# A nanobody against a DUF2493 domain-containing protein

## The starting design

The target is a DUF2493 domain-containing protein from metagenomes, and the sequence may be just one domain of it.

Target sequence: MRMRVLICGSRNWKEEDVIPEYRIEEYIKTLPPNAVIVHGAAPGADTVADRVARERGHTVIEFKANWTLYGDAAGPIRNQEMLDIGKPDRVVAFHEDIVNSVGTKDMIARARKAMLPVEMFNG

The binder is a 117-residue nanobody (VHH).

Starting sequence: QVQLVESGGGLVQSGDSLRLSCTASGRISSIDIMGWYRQAPGKRRELVADIWIGGFIVYADSVKGRFTISRDNTKDTVYLQMNSLKPEDTAVYYCNAFLLSGSVQYWGKGTQVTVSS

The two are predicted to dock like this:
């Protein structure tokens, strides 16, 4: 059985910032080699996770928000698609201030409603 | 080391109301999310309602418009007002507290809600 991990987080976790990249990389290193990485193709944490996962040979499933079609609802719709189609076993968030976030908070709320384990890293 | 104590469960008839409460005690810094979950015999536990410290609220689709979650941060207490109860609401209702720091959660022991026709 292949582990399926949804990674989300802050748009502010940039590759040039050593600590954010290190935390995402260290997390992905703990996963089985055949694990599947699901993410929302956002700037920041998603982009770091995409690069690290691909460099390590993981299967990556990307869900882009369709802002043209859905406008401000695109993020929440994409987050639900990640659960419904991506079928993750858990959700892992990398964000400096989840309580005051918008997209990461939405993703966590959806994960909890789906009874999925959630793990958070905040710096 | 957070303990959650639920109260307010019972046996009621279809259409009745109940109010559940849950108080957190112990060594408490900040509880980011408090919520109610339920589990009927032979079924998986499911979310009923979550309330975040900032006031953000999530409901299961099956209870929207009938149930109201609220929170008293001065008492570390969460409430669930359950109106227009149906037999399908019959379950053990569990209080949950989630601390984002460390990704730690605590569960209460549960309180039985039984709704007869």
């Amino acid at each position: 059985m292949r582990m399926r991990v949804l990674i989300c987080g802050s748009r502010n976790w940039k590759e040039e910032d050593v600590i954010p990249e290190y935390r995402i990389e260290e997390y992905i290193k703990t996963l089985p080699p055949n694990a599947v990485i699901v993410h929302g193709a956002a700037p920041g944490a998603d982009t770091v996770a995409d690069r690290v996962a691909r460099e390590r040979g993981h299967t990556v499933i990307e869900f882009k928000a369709n802002w043209t079609l859905y406008g401000d609802a695109a993020g929440p719709i994409r987050n639900q698609e990640m659960l419904d189609i991506g079928k993750p076993d858990r959700v892992v968030a990398f964000h400096e201030d989840i309580v005051n976030s918008v997209g990461t908070k939405d993703m966590i709320a959806r994960a909890r409603k789906a009874m999925l384990p959630v793990e958070m890293f905040n710096g | 080391q957070v303990q959650l104590v639920e109260s307010g469960g019972g046996l009621v008839q279809s259409g009745d109301s109940l109010r559940l409460s849950c108080t957190a005690s112990g060594r408490i810094s900040s509880i980011d999310i408090m919520g109610w979950y339920r589990q009927a015999p032979g079924k998986r536990r499911e979310l009923v309602a979550d309330i975040w410290i900032g006031g953000f609220i999530v409901y299961a689709d099956s209870v929207k418009g009938r149930f109201t979650i609220s929170r008293d941060n001065t008492k570390d207490t969460v409430y669930l007002q359950m109106n227009s109860l149906k037999p399908e609401d019959t379950a053990v209702y569990y209080c949950n507290a989630f601390l984002l720091s460390g990704s730690v959660q605590y569960w209460g022991k549960g309180t039985q809600v039984t709704v007869s026709s």

Numbering runs sequentially along each chain and follows no antibody scheme. All structures here are computed, and so is every verdict on whether a mutation helps, hurts or preserves binding.

The nanobody lies across a target helix bearing Lys105, Ile108, Arg112 and Lys113. The target's Arg112 forms a salt bridge with binder Asp50 and hydrogen bonds with binder Tyr37 and Asn96. In CDR2, Trp52 and Phe56 rest against the helix, while CDR3 reaches the target strand containing Met120. Framework residues meet the target's Lys113 and Met115.

Each mutant is made from, and compared with, the best design so far, called the parent. All mutations are in the binder.

## Arg112 and the neighbouring target surface

Q105D changes a CDR3 glutamine that only grazes the target's Arg112. The mutant scores above the starting design and becomes the parent. Asp105 forms a salt bridge with Arg112, although binder Ile33 loses its contact with that arginine. Replacing a neutral amide with a carboxylate beside the positive charge probably explains the gain.

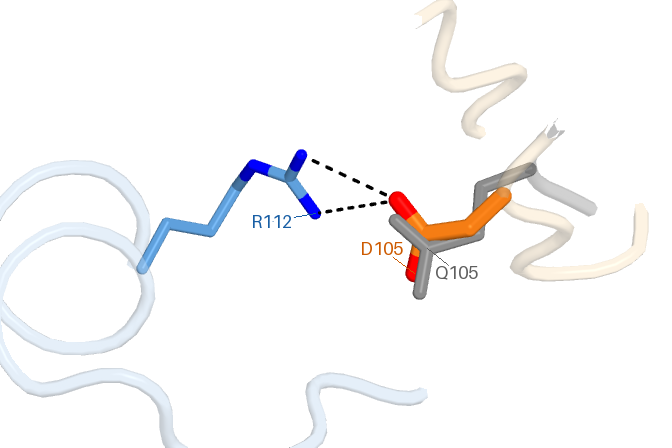
Q105D beside the target's Arg112, with the old side chain gray, the new one orange and target residues blue. Here and below, any dashes link polar atoms that lie close in one sampled model; the discussion ignores those that don't recur across predictions.

W52F shrinks the CDR2 tryptophan that lies against the target's Ile98, Lys105, Ile108 and Ala109. Predicted binding falls sharply. Phenylalanine keeps Lys105 and Ala109 but misses both isoleucines. Binder Phe56 and Phe98 also lose contacts, while Ile33 regains Arg112. A single ring seems too small to span the hydrophobic patch that the indole covers.

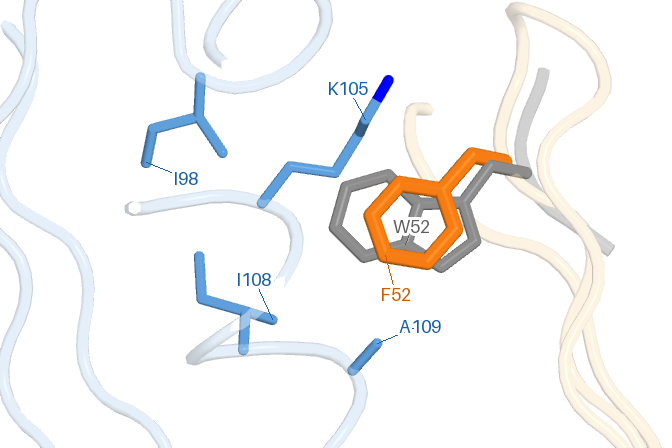
W52F with the target's Ile98, Lys105, Ile108 and Ala109.

I53V trims the adjacent CDR2 residue, which touches Val99 in a target loop. The mutant scores level with the parent and is not kept. Valine makes the same contact, so the extra carbon of isoleucine appears to add little.

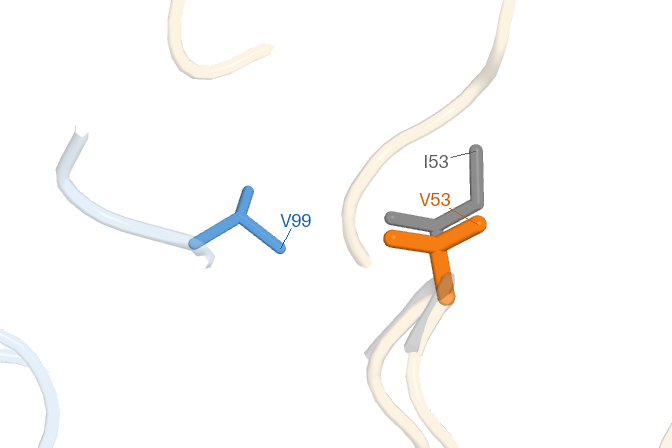
I53V next to the target's Val99.

F98A removes a CDR3 ring that sits against the target's Arg112 and Met120. Predicted binding hardly changes, and the parent stays. Alanine only brushes Arg112, but binder Ile33 now packs against the arginine and may partly compensate.

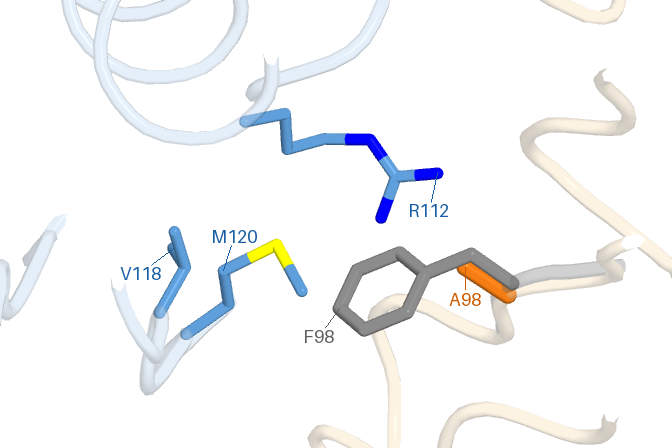
F98A with the target's Arg112, Val118 and Met120.

D50S takes away the CDR2 carboxylate that pairs with the target's Arg112. The result is about even with the parent, so Asp50 is retained. Serine has no stable target contact, and binder Phe56 slips off the target's Lys105. The arginine's other partners, including binder Asp105, may make this salt bridge dispensable.

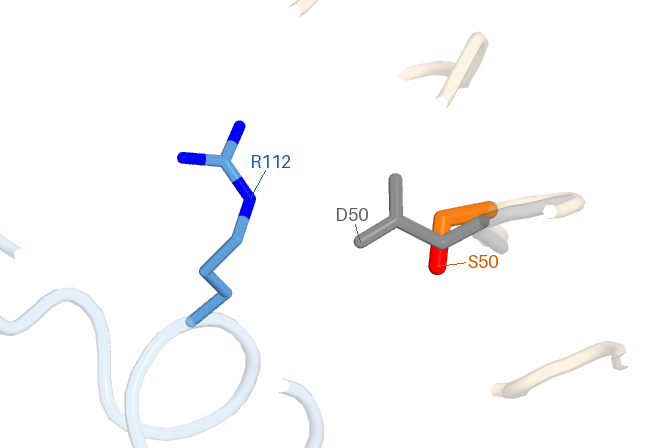
D50S near the target's Arg112.

## CDR3 and the target strand

D50W and S103G come together. Binder Asp50 pairs with the target's Arg112, while Ser103 in CDR3 touches the target's Glu119 and hydrogen bonds to its Met120 backbone. This mutant scores far below the parent, and no reliable pose emerges. Tryptophan may crowd the arginine, and glycine both lacks a hydroxyl and loosens the loop, but the two effects cannot be separated.

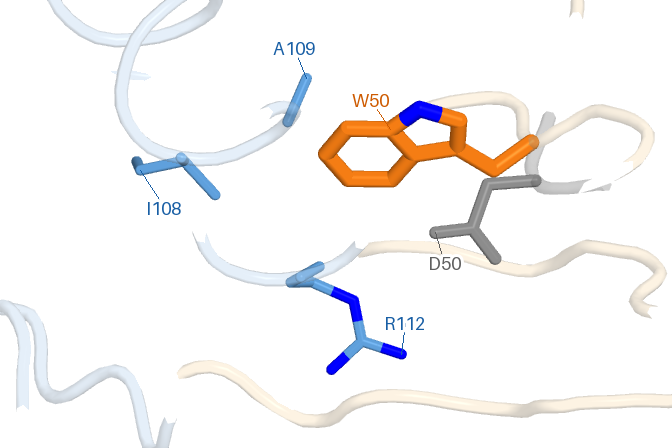
D50W with the target's Ile108, Ala109 and Arg112.

L100P and D105E both alter CDR3, where Leu100 contacts the target's Ile98 and Met120 and Asp105 bridges to its Arg112. The pair is predicted to impair binding severely. The complex is too uncertain to read contacts from. Proline could distort the loop, or the longer glutamate could misplace the charge.

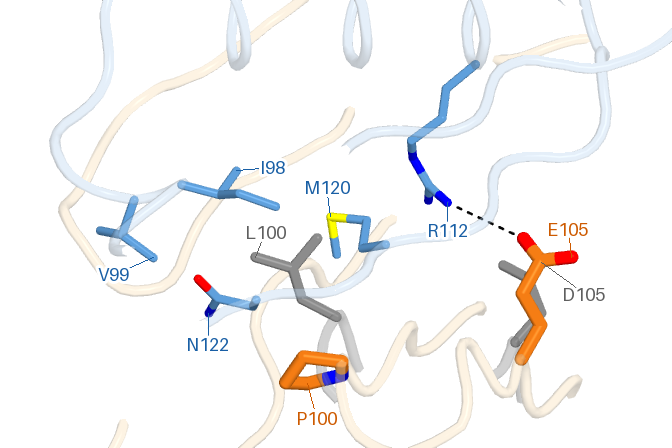
L100P and D105E with the target's Ile98, Val99, Arg112, Met120 and Asn122.

S103V with D105Q replaces the serine bonded to the target's Met120 backbone and the aspartate paired with its Arg112. The mutant lands far below the parent, without a trustworthy pose. The starting design sat on the target with Gln105, so suspicion falls on valine, which has no hydroxyl. The loss of the salt bridge may add to the damage.

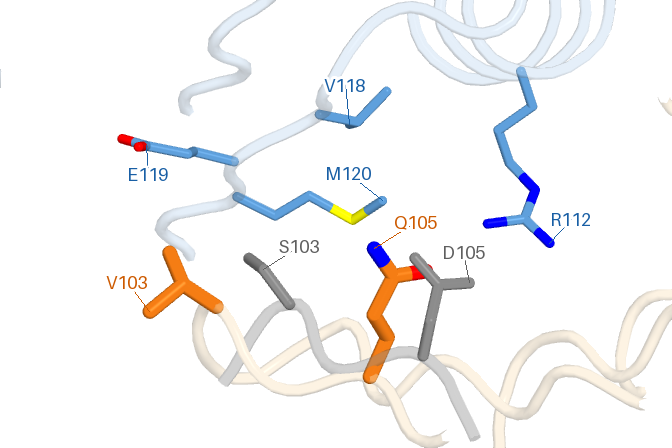
S103V and D105Q with the target's Arg112, Val118, Glu119 and Met120.

## The target helix at Lys113 and Arg112

Y59K changes a CDR2 residue whose backbone hydrogen bonds to the target's Lys113. Predicted binding is essentially unchanged, and Tyr59 stays. Lys59 makes only glancing contact with Lys113, and binder Asp50 loses its salt bridge to the target's Arg112. As with D50S, the design seems able to manage without that bridge.

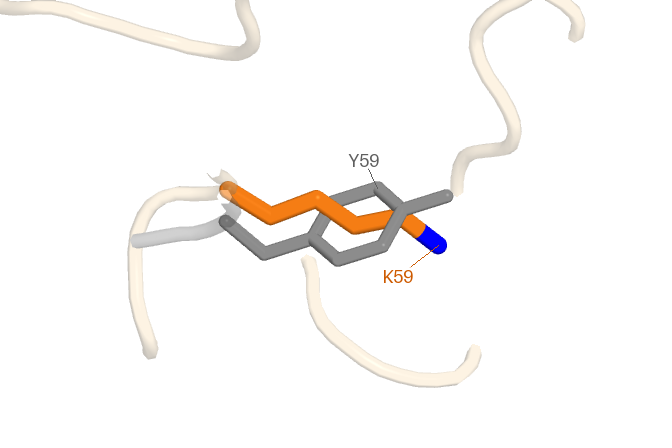
Y59K, with no target residue close enough to be drawn.

I33L and Y59L combine a change in CDR1, where Ile33 just reaches the target's Arg112, with another replacement of Tyr59, the backbone partner of the target's Lys113. Together they score far below the parent. The model cannot place the binder with confidence. Leucine's shape may fit poorly at either position, but the parent's modest contacts there do not explain so large a drop.

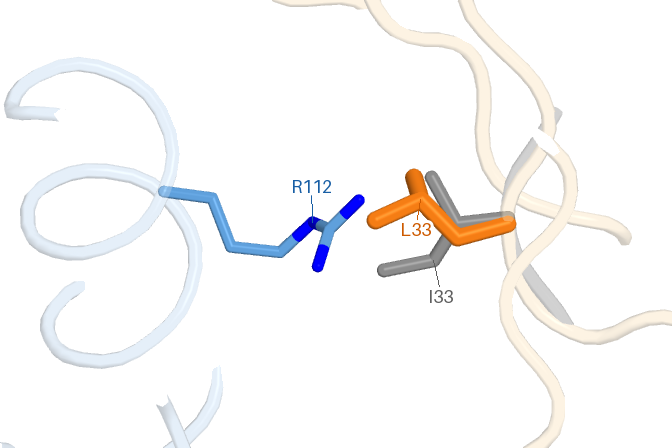
I33L near the target's Arg112, with the mutant overlaid on the parent's pose.

## The surface between Arg112 and Met120

D50E lengthens the acid paired with the target's Arg112, and L100I reshapes the CDR3 side chain lying on the target's Ile98 and Met120. The combination is predicted to improve binding and becomes the parent. Glu50 keeps the salt bridge, Ile100 adds the target's Asn122 to the earlier contacts, and binder Ile33 returns to Arg112. Broader packing on the strand or a better-placed carboxylate could be responsible, since neither mutation is tested alone.

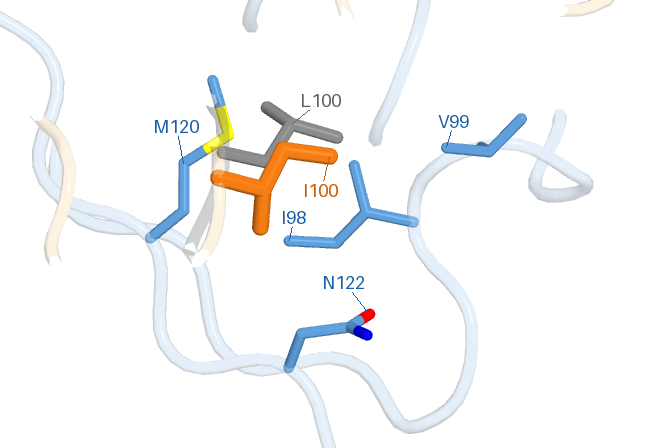
L100I with the target's Ile98, Val99, Met120 and Asn122.

F98L puts an aliphatic side chain in place of the ring touching the target's Arg112 and Met120. The mutant scores far below the new parent. Leu98 holds Met120 but not Arg112, and binder Ser103 loses its contact with the target's Glu119. Alanine was tolerated here in the earlier parent, so lost packing alone is a poor explanation. Leucine may fit awkwardly among these particular neighbours.

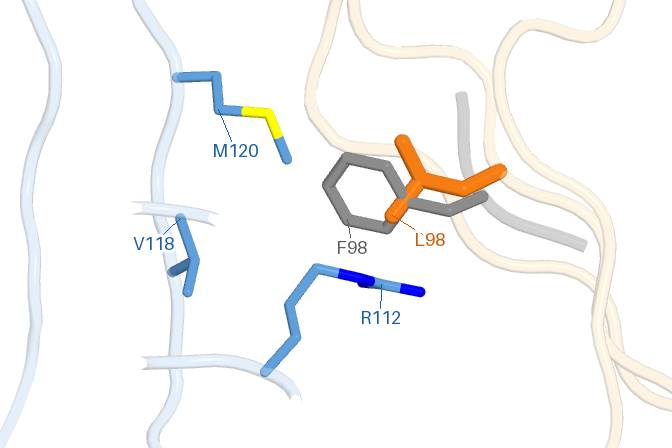
F98L with the target's Arg112, Val118 and Met120.

F98L is next joined by I33V and V104L. In the parent, Phe98 touches the target's Arg112 and Met120, Ile33 touches Arg112, and Val104 in CDR3 has no lasting target contact. The triple mutant scores above the parent and replaces it.

Leu98 now reaches both Arg112 and Met120, and binder Asp32 gains contact with the target's Val99, although Ser103 again loses Glu119. Neither Val33 nor Leu104 steadily touches the target, yet one or both evidently offset the cost of F98L. The smaller Val33 might leave room for leucine to settle against the arginine.

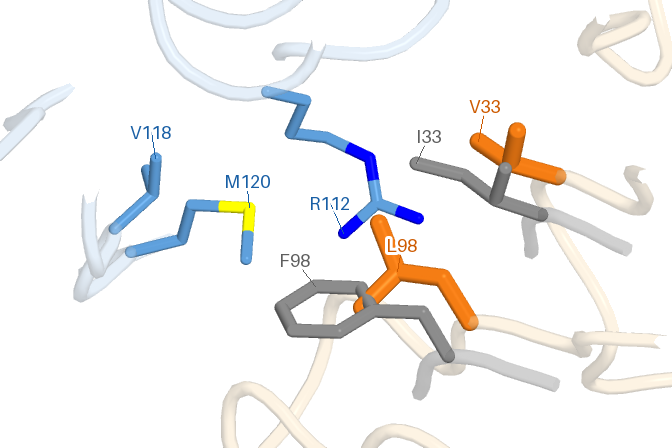
F98L and I33V with the target's Arg112, Val118 and Met120.

## The CDR2 and CDR3 flanks

F56I replaces the CDR2 ring lying on the target's Lys105 and Ala109, while D105G removes the CDR3 acid paired with its Arg112. Predicted binding drops steeply, and the pose becomes unreliable. Losing a flat packing surface and a salt bridge together may be too much, though the share of each is unknown.

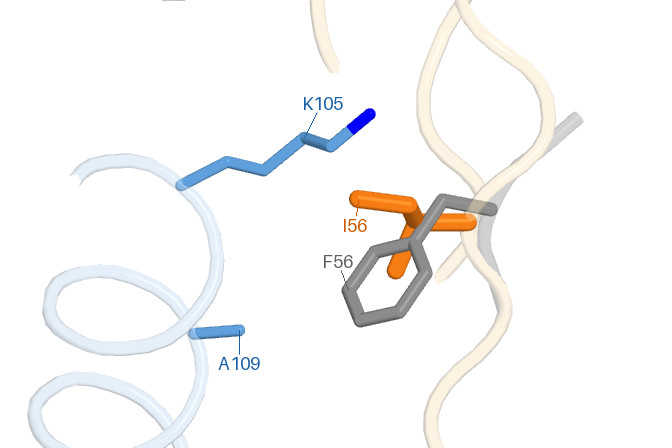
F56I with the target's Lys105 and Ala109, the mutant overlaid on the parent's pose.

V58I enlarges a CDR2 residue that lightly touches the target's Ala109 and Lys113. It scores below the parent. Isoleucine packs more fully against both residues, so the contacts do not explain the loss. The added bulk may disturb how CDR2 sits on the helix.

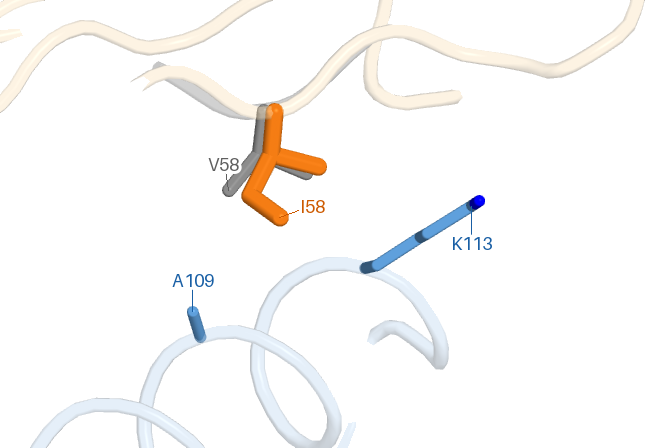
V58I beside the target's Ala109 and Lys113.

S103L changes only the serine that hydrogen bonds to the target's Met120 backbone. It is predicted to impair binding heavily, leaving no dependable pose. Leucine is bulkier and has no hydroxyl to offer. Together with the glycine and valine mutants, this suggests that the position needs a small hydrogen-bonding side chain.

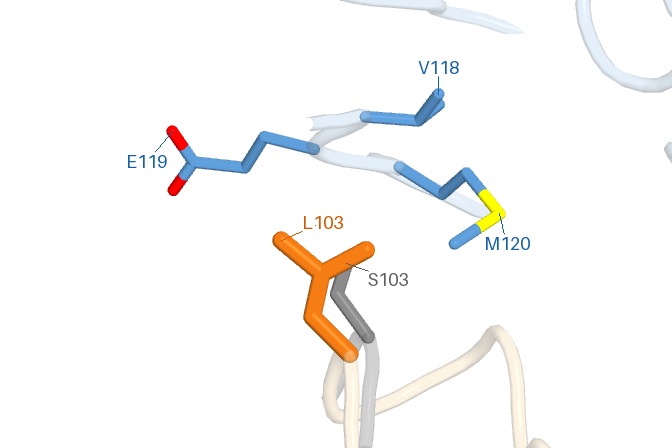
S103L with the target's Val118, Glu119 and Met120, the mutant overlaid on the parent's pose.

E50A and F56I remove the CDR2 salt bridge to the target's Arg112 and the ring on its Lys105 and Ala109. This mutant falls far below the parent. The binder adopts a different pose, in which Ala50 makes no stable contact and Ile56 meets the target's Arg110. Losing the acid at 50 was tolerated earlier, and both F56I mutants fare badly, which points toward the ring without isolating it.

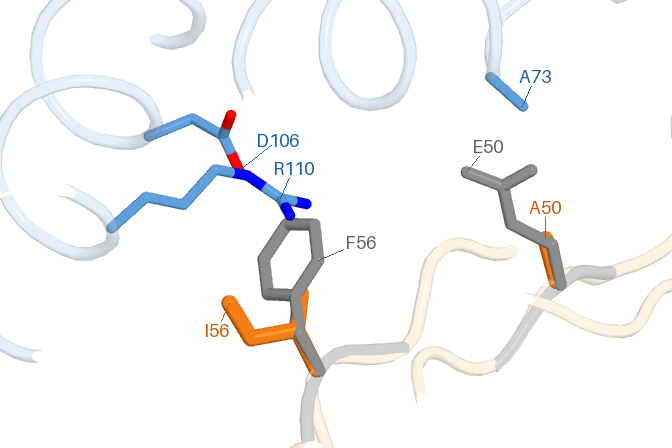
F56I and E50A with the target's Ala73, Asp106 and Arg110, the parent binder overlaid on the mutant's pose.

V58A shortens the valine that skims the target's Ala109 and Lys113. The mutant scores far below the parent, and its placement is uncertain. Such light contacts hardly account for this. Since both larger and smaller side chains do worse, valine may be the size that supports CDR2 against the helix.

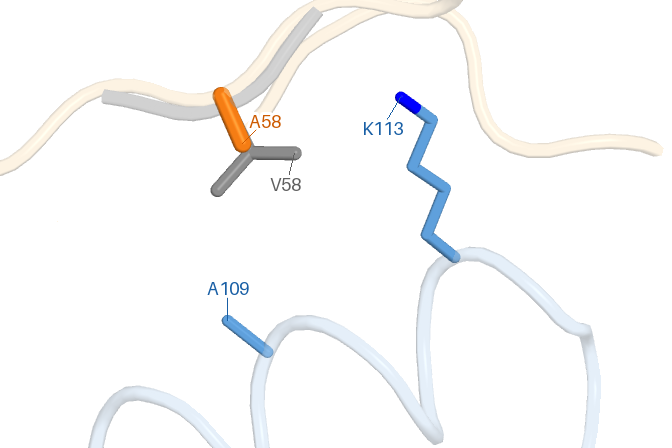
V58A with the target's Ala109 and Lys113, the mutant overlaid on the parent's pose.

## The final design

The best design is the mutant made with I33V, F98L and V104L, which also inherits Q105D, D50E and L100I. It scores far above the start, and its interface is predicted with confidence.

Final sequence: QVQLVESGGGLVQSGDSLRLSCTASGRISSIDVMGWYRQAPGKRRELVAEIWIGGFIVYADSVKGRFTISRDNTKDTVYLQMNSLKPEDTAVYYCNALLISGSLDYWGKGTQVTVSS

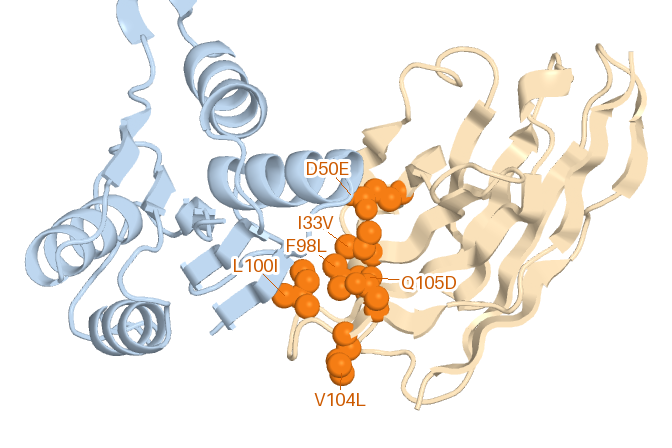
The final complex, with the target pale blue, the binder pale orange and side chains that differ from the start as orange spheres.

## What this target wants

The predictions favor surrounding the target's Arg112 with acids and hydrogen-bond partners: binder Asp105, Glu50, Tyr37 and Asn96. Aspartate at 105 is the one gain traced to a single mutation, while the acid at 50 was dispensable in an earlier parent.

Along the target helix, they favor a broad indole at binder position 52, valine at 58 and probably an aromatic ring at 56. Binder Asp61 pairs with the target's Lys113 and Lys64 sits close to that like charge, but neither was varied.

On the target strand, they favor binder Ser103 bonded to the Met120 backbone and an aliphatic side chain at 100, with isoleucine reaching Asn122. Leucine at binder position 98 is favored only in the company of Val33 and Leu104.

The changes to avoid are shrinking Trp52, resizing Val58, making position 103 hydrophobic and introducing Leu98 alone. Tryptophan at 50, proline at 100 and leucine at 33 or 59 are also suspect, though each was tried only alongside another mutation.